The binder covers a patch made mostly of loops on a thioredoxin-like fold domain-containing protein from Pseudomonadota. This surface offers exposed backbone for hydrogen bonding, aromatic and aliphatic side chains for packing, and several lysines.

Target sequence: MKAIWVFLVLVWLSPAHSAGGEALSFPVNLQQQQVPAVVVLFSLPDCAYCEKVRQQSLRHVSTDPDYKGKVAVYEIDFSDSKRSFIWFDGNRYTGKSLASPLNVKFSPTVMVFNAKGAVAGKPLLGASLPEFYGAYLDQLIKAAWAL

Starting minibinder, 67 residues: GASFSFDSKESFIEVALTLLEQLGLDGDYEELEAIYDSMSKKEKKRAYKAFEELLEEHGMYYYPDDD

Predicted complex (target, then binder):
């Protein structure tokens, strides 16, 4: 059996799993956003800490009865200079071009905005202490609702 | 530099201020600048290693704008 065929069989039999899981929704146009709180995860490719935040805190926010219809959740790869979207101010950005004016320099970073793009509270940095992360996020969401 | 490099005074101060905030402490830009200016190259290398370890403990990567 040729070595290339053995390699192809081994690759085919191996499970093809992404370590990072599925990214959250991409924001196409946030200027027309109508929910009172918008949660944005700023992430990097192959970021294990980002998957911790997605799984433990963010993936279920849109289906939580306490938030239903009042929160939207998005993800932006802030190293990406190609895929664009419309920000709350009506301007077109990529994740990379948006990171500078928002001072986003750490992954993961979670920021919460109101419908008009006003920033609520302080960004949540990193993936430490997942049991407290949900309470901090809830406080930011409620602060965004009050803006 | 690389994402984990703190070759500049600006990057050193930025990471230091961020880590202090994560610990619930207030940082002072002028104090950190004075510390950076007083450090030898050997001391800077030790600080960079400590910052990498603290960033990992807090579950985050530093990825500055590459102007």
């Amino acid at each position: 059996m040729k070595a290339i065929w053995v390699f192809l069989v081994l690759v085919w039999l191996s499970p093809a799993h992404s370590a990072g899981g599925e990214a959250l929704s991409f924001p196409v146009n946030l200027q027309q956003q109508q929910v009172p709180a918008v949660v944005v995860l700023f992430s990097l490719p192959d970021c294990a800490y980002c998957e911790k935040v997605r799984q433990q805190s963010l993936r279920h926010v849109s289906t939580d009865p306490d938030y239903k219809g009042k929160v939207a959740v998005y993800e932006i790869d802030f190293s990406d200079s190609k895929r664009s979207f419309i920000w709350f101010d009506g301007n077109r950005y990529t994740g990379k071009s948006l990171a500078s004016p928002l001072n986003v320099k750490f992954s993961p970073t979670v920021m919460v905005f109101n419908a008009k793009g006003a920033v609520a509270g302080k960004p949540l940095l990193g993936a430490s202490l997942p049991e407290f992360y949900g309470a901090y996020l809830d406080q930011l969401i409620k602060a965004a609702w009050a803006l | 530099g690389a994402s984990f490099s703190f070759d500049s005074k600006e990057s050193f101060i930025e990471v230091a201020l961020t880590l202090l905030e994560q610990l619930g402490l207030d940082g002072d830009y002028e104090e950190l600048e004075a510390i950076y200016d007083s450090m030898s190259k050997k001391e800077k290398k030790r600080a960079y290693k400590a910052f990498e370890e603290l960033l990992e403990e807090h579950g985050m990567y530093y990825y500055p704008d590459d102007d």

A loop after the binder's third helix runs across the patch, with residues 58, 59, 61 and 63 pairing their backbone with the target's. Binder T18, L55, M60 and Y62 gather around the target's F106, while binder E14, E21 and D66 form salt bridges with target K105, K122 and K96, respectively.

All structures and outcomes here are computed predictions, and none comes from an experiment. Each variant is built on, and compared with, the best design so far, called the working design.

## Variant 1: neighboring tyrosines

With Y61S and Y62W, the binder ranks far worse than the start. Y61 had packed against target C47 and Y49, and Y62 against target F106; now no reliable pose emerges. Serine gives up a ring and tryptophan needs more room, so either replacement could be responsible.

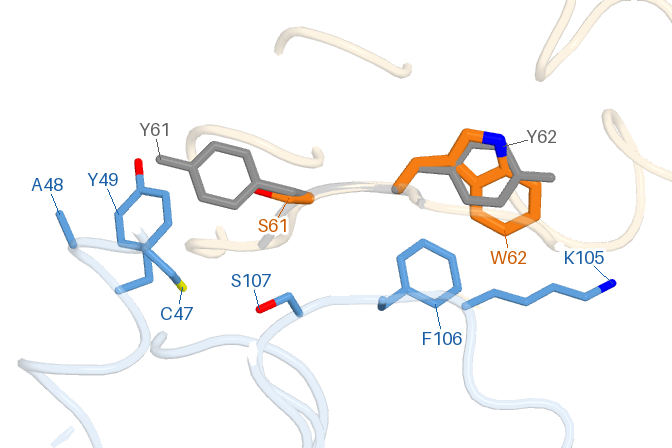
Y61S and Y62W near target C47, Y49 and F106, with old side chains gray, new ones orange and target residues blue. Here and below, any dashes link polar atoms that lie close in one sampled model; some don't hold up in repeat predictions, and the text doesn't count them.

## Variant 2: two acidic residues

E14D with D65N ranks better and becomes the working design. The shorter D14 keeps the salt bridge to target K105. Where D65 only grazed target S100, N65 packs against S100 and K105 and hydrogen-bonds to the backbone of V104. An amide can donate a hydrogen bond where a carboxylate cannot, which may help, though neither replacement is tested alone. Binder V15 also gains contact with target F106, while binder Q22 loses its hydrogen bond to target L125.

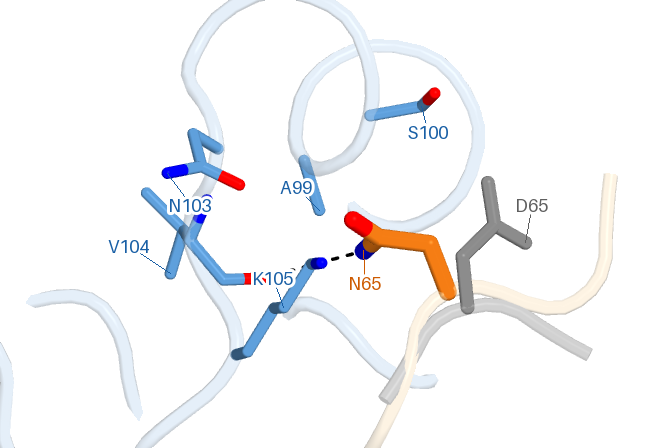
D65N beside target S100, V104 and K105.

## Variant 3: acids in the loop

The pair M60E and Y61D is far inferior by the score. M60 had rested on target F106, L125 and G126, and Y61 on target C47 and Y49. The variant cannot be placed with confidence, plausibly because burying two carboxylates against this largely nonpolar surface is costly.

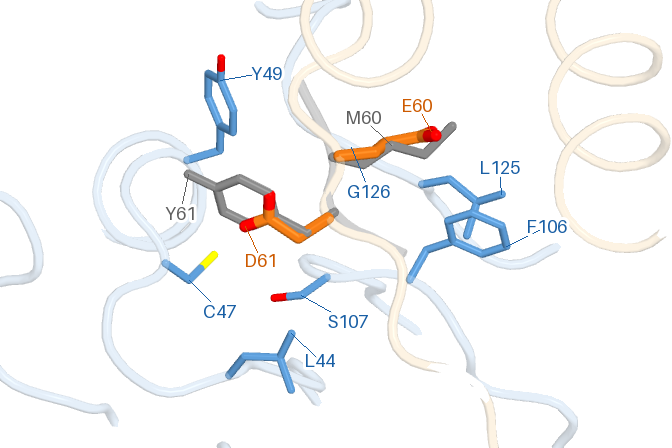
M60E and Y61D with target C47, Y49, F106 and L125.

## Variant 4: histidine at 60

M60H alone ranks far worse. This single replacement is enough to leave the pose uncertain. Flexible, nonpolar methionine probably fits against target F106 and L125 in a way that a rigid, polar ring cannot.

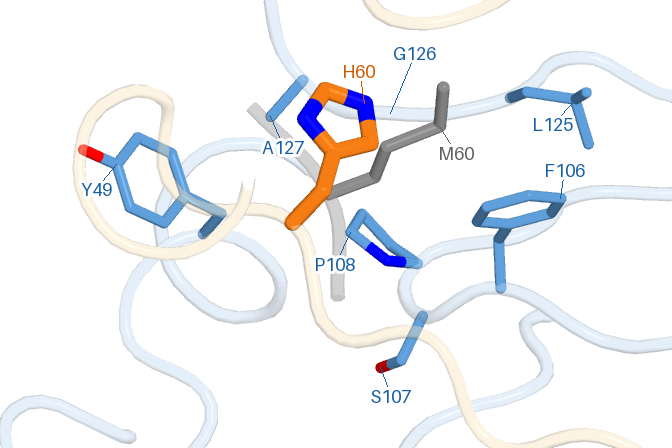
M60H among target F106, L125 and G126.

## Variant 5: the N-terminus

A2P is superior by the score and is carried forward. Alanine scarcely reached the target's L44, whereas proline packs against it. The ring adds nonpolar surface and restricts the backbone, and either effect could explain the gain.

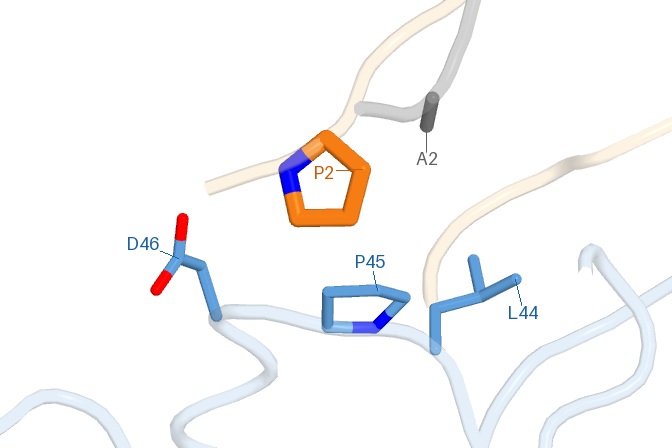
A2P next to target L44, P45 and D46.

## Variant 6: position 50

A50E leaves the ranking about level and is not kept. Neither side chain at this position in the binder's third helix makes a lasting contact with the target, which fits the indifference to added charge.

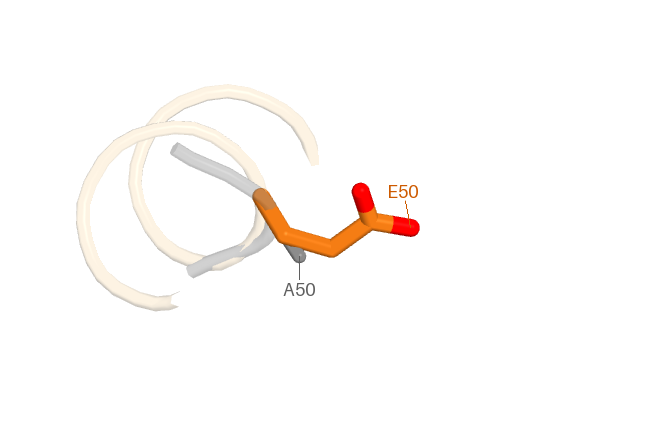
A50E, with no target residue near enough to draw.

## Variant 7: positions 14, 57 and 63

Combining D14M, E57D and Y63S gives a far worse ranking. M14 cannot form the salt bridge to target K105, and residue 57 remains marginal. S63 keeps the backbone bond to K105, but of the tyrosine's packing partners on the target, L44, F78 and S79, only F78 remains. Binder N65 also loses its packing on K105, and binder D66 its salt bridge to target K96. Lost charge pairing and lost aromatic packing may both contribute.

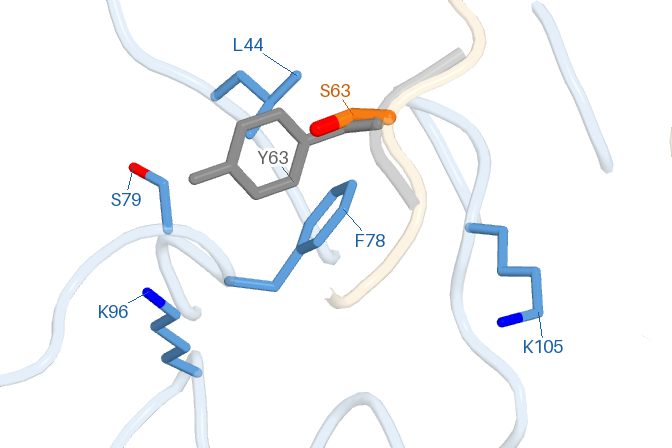
Y63S with target L44, F78, S79 and K105.

## Variant 8: where helix meets loop

L55R, E56R and G59S together are far inferior by the score. Previously L55 packed on target F106, E56 brushed target Y49, and G59 bonded to the backbone of target A127. The variant has no dependable pose to inspect. Charge at a nonpolar contact, or a side chain where the loop needs glycine's freedom, would each be a reasonable cause.

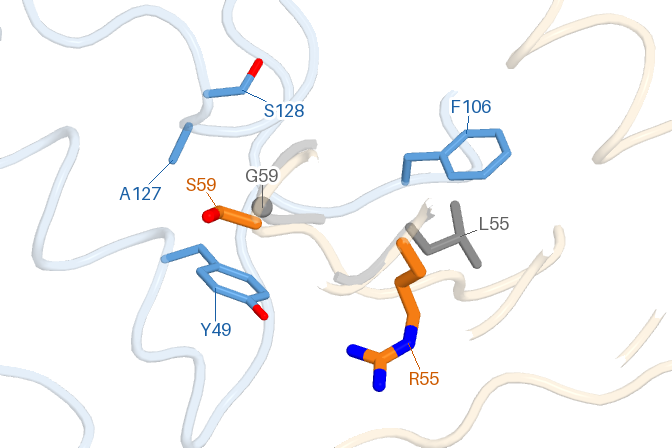
G59S and L55R, laid onto the earlier design's pose, near target Y49, F106, A127 and S128.

## Variant 9: a charge reversal

E56K ranks about the same, so the working design stands. Lysine, like glutamate, only skims the target's Y49, suggesting that charge matters little here. Binder P2 picks up a contact with target D46, without evident benefit.

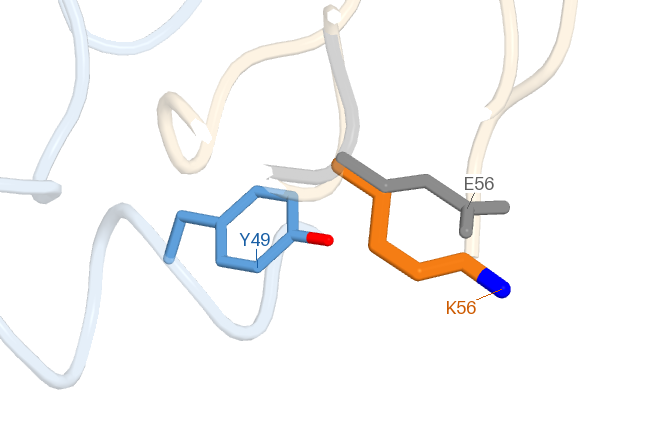
E56K beside target Y49.

## Variant 10: positions 22, 61 and 67

The variant carrying Q22F, Y61S and D67L ranks far worse. F22 packs on target L125 as glutamine did. S61 retains the backbone bond to target S107 but loses the packing on target C47 and Y49. Residue 67 trades a hydrogen bond to target S100 for one from its backbone to K96, and binder D66 loses its salt bridge. Both variants containing Y61S fare badly, which points to the ring without isolating it.

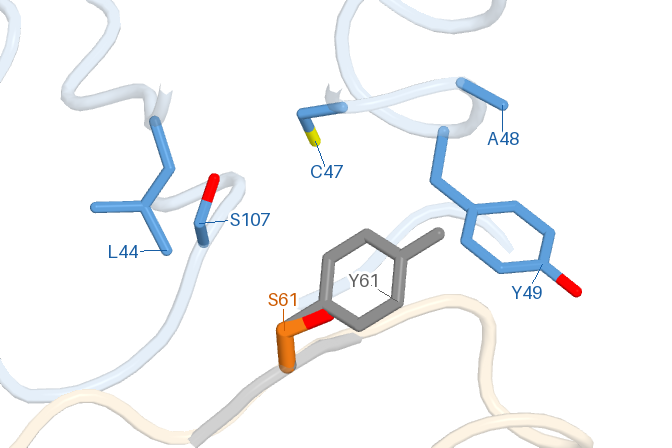
Y61S with target C47, Y49 and S107.

## Variant 11: both ends of the chain

By the score, P2E with N65T is far inferior. E2 loses proline's hold on target L44. T65 packs on target K96 and A99 instead of S100 and K105, giving up the bond to V104, and binder D66 again loses its salt bridge. The damage could come from either end.

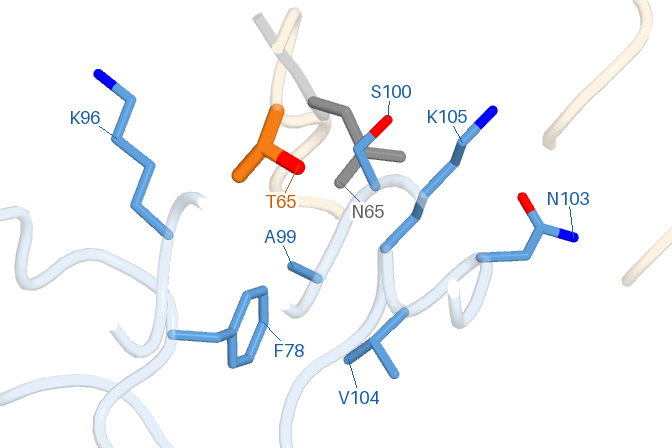
N65T near target K96, A99, S100 and V104.

## Variant 12: position 22

Q22E is essentially tied with the working design and is not adopted. Glutamate has nearly the shape of glutamine and still packs on target L125, so this contact appears to tolerate a charge.

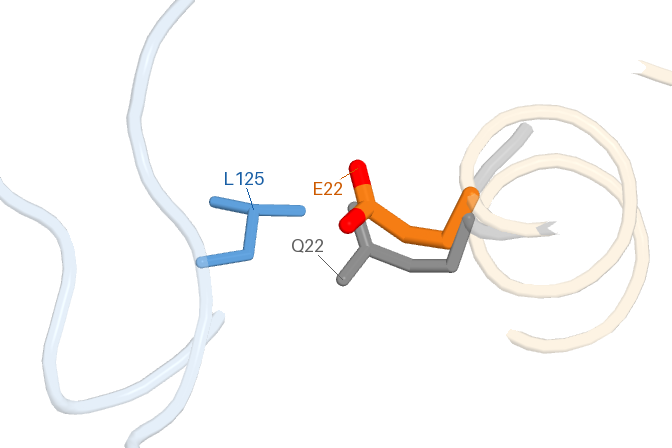
Q22E beside target L125.

## Variant 13: larger side chains

E21Y, G59V and N65W rank far worse as a set. Y21 packs on target K122 and L125 and bonds to the backbone of P123, where glutamate by now hardly touched K122. V59 adds packing on target Y49, A127 and S128, and W65 spreads over target A99, S100 and N103 through K105. However, the hydrogen bonds from binder 65 to target V104 and from binder H58 to target S128 disappear. Those losses, or strain from replacing glycine, may outweigh the extra packing.

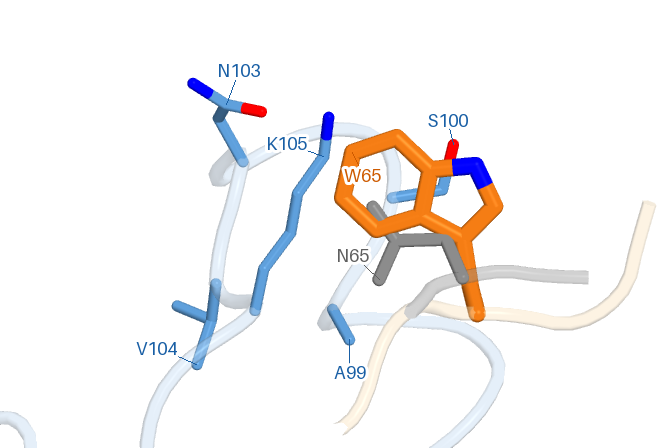
N65W with target A99, S100, N103, V104 and K105.

## Variant 14: glutamate at 65

On its own, N65E ranks worse. Glutamate still touches target S100 but loses the packing on K105 and the bond to the V104 backbone. This isolates position 65 and supports the idea that a short amide suits the site better than an acid.

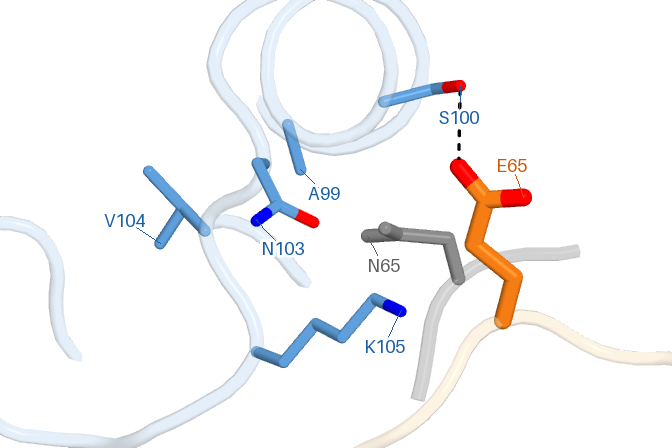
N65E alongside target S100, V104 and K105.

## Variant 15: smaller side chains

Together, F6V, T18A and H58N are far superior by the score, and all three enter the working design. Residue 6 has no steady target contact before or after, A18 still packs on target F106, and N58 keeps the backbone bonds to target A127 and S128. Binder P2 gains contact with target P45, while binder Y62 loses contact with target K105. These modest shifts do not explain so large a gain, and no single replacement can be credited.

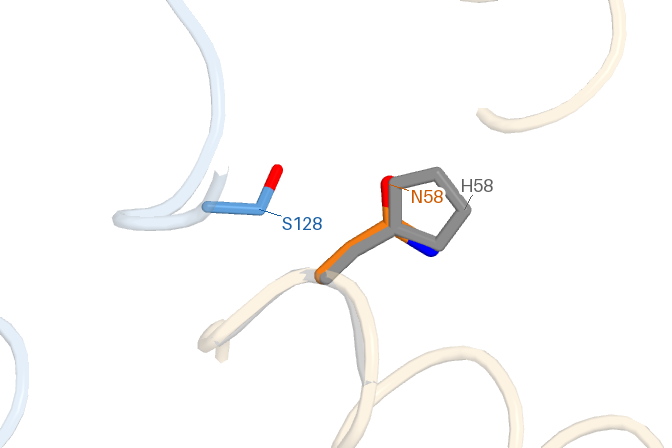
H58N next to target S128.

## Variant 16: position 15

V15L is inferior by the score, so valine stays. Both side chains pack on the target's F106, and the contacts give no clear reason for the drop. The longer leucine may crowd an already well-surrounded ring.

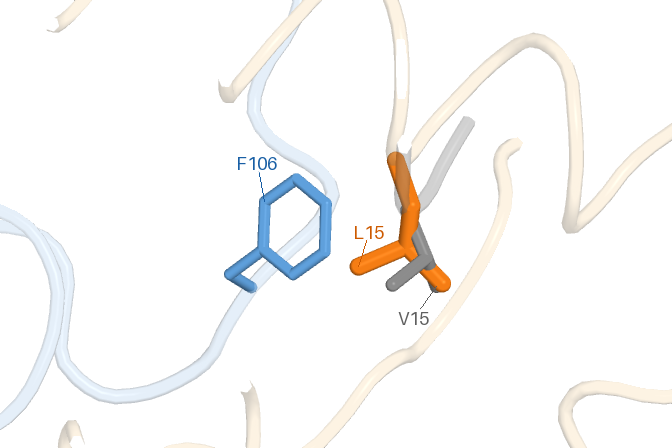
V15L beside target F106.

## What this target wants

The best design overall is variant 15, which ranks far better than the start and has a confidently predicted interface. It carries A2P, F6V, E14D, T18A, H58N and D65N.

Final sequence: GPSFSVDSKESFIDVALALLEQLGLDGDYEELEAIYDSMSKKEKKRAYKAFEELLEENGMYYYPNDD

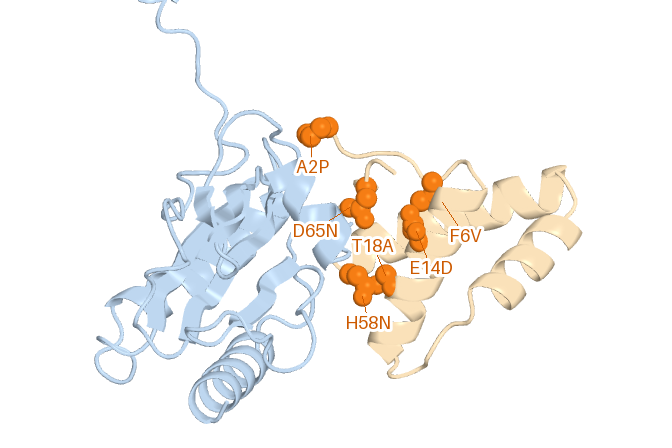
The final complex, with the target pale blue, the binder pale orange and side chains that differ from the start as orange spheres.

The predictions favor a binder whose residues 58, 59, 61 and 63 pair with the target backbone at A127, S128, S107 and K105, while binder V15, A18, L55, M60 and Y62 surround target F106. Single replacements support methionine over histidine at 60, valine over leucine at 15, proline over alanine at 2, against target L44, and asparagine over glutamate at 65, where it bonds to target V104.

Less directly, the combined replacements favor glycine at binder 59, tyrosine at 61 against target C47 and Y49, and tyrosine at 63 against target L44, F78 and S79. They also suggest keeping acids at 14 and 66 paired with target K105 and K96.

Binder positions 22, 50 and 56 tolerate the charge changes tried singly. For predicted binding, the things to avoid are charge at the nonpolar contacts, trimming the loop's tyrosines, and bulk that adds packing at the expense of hydrogen bonds to the target's backbone.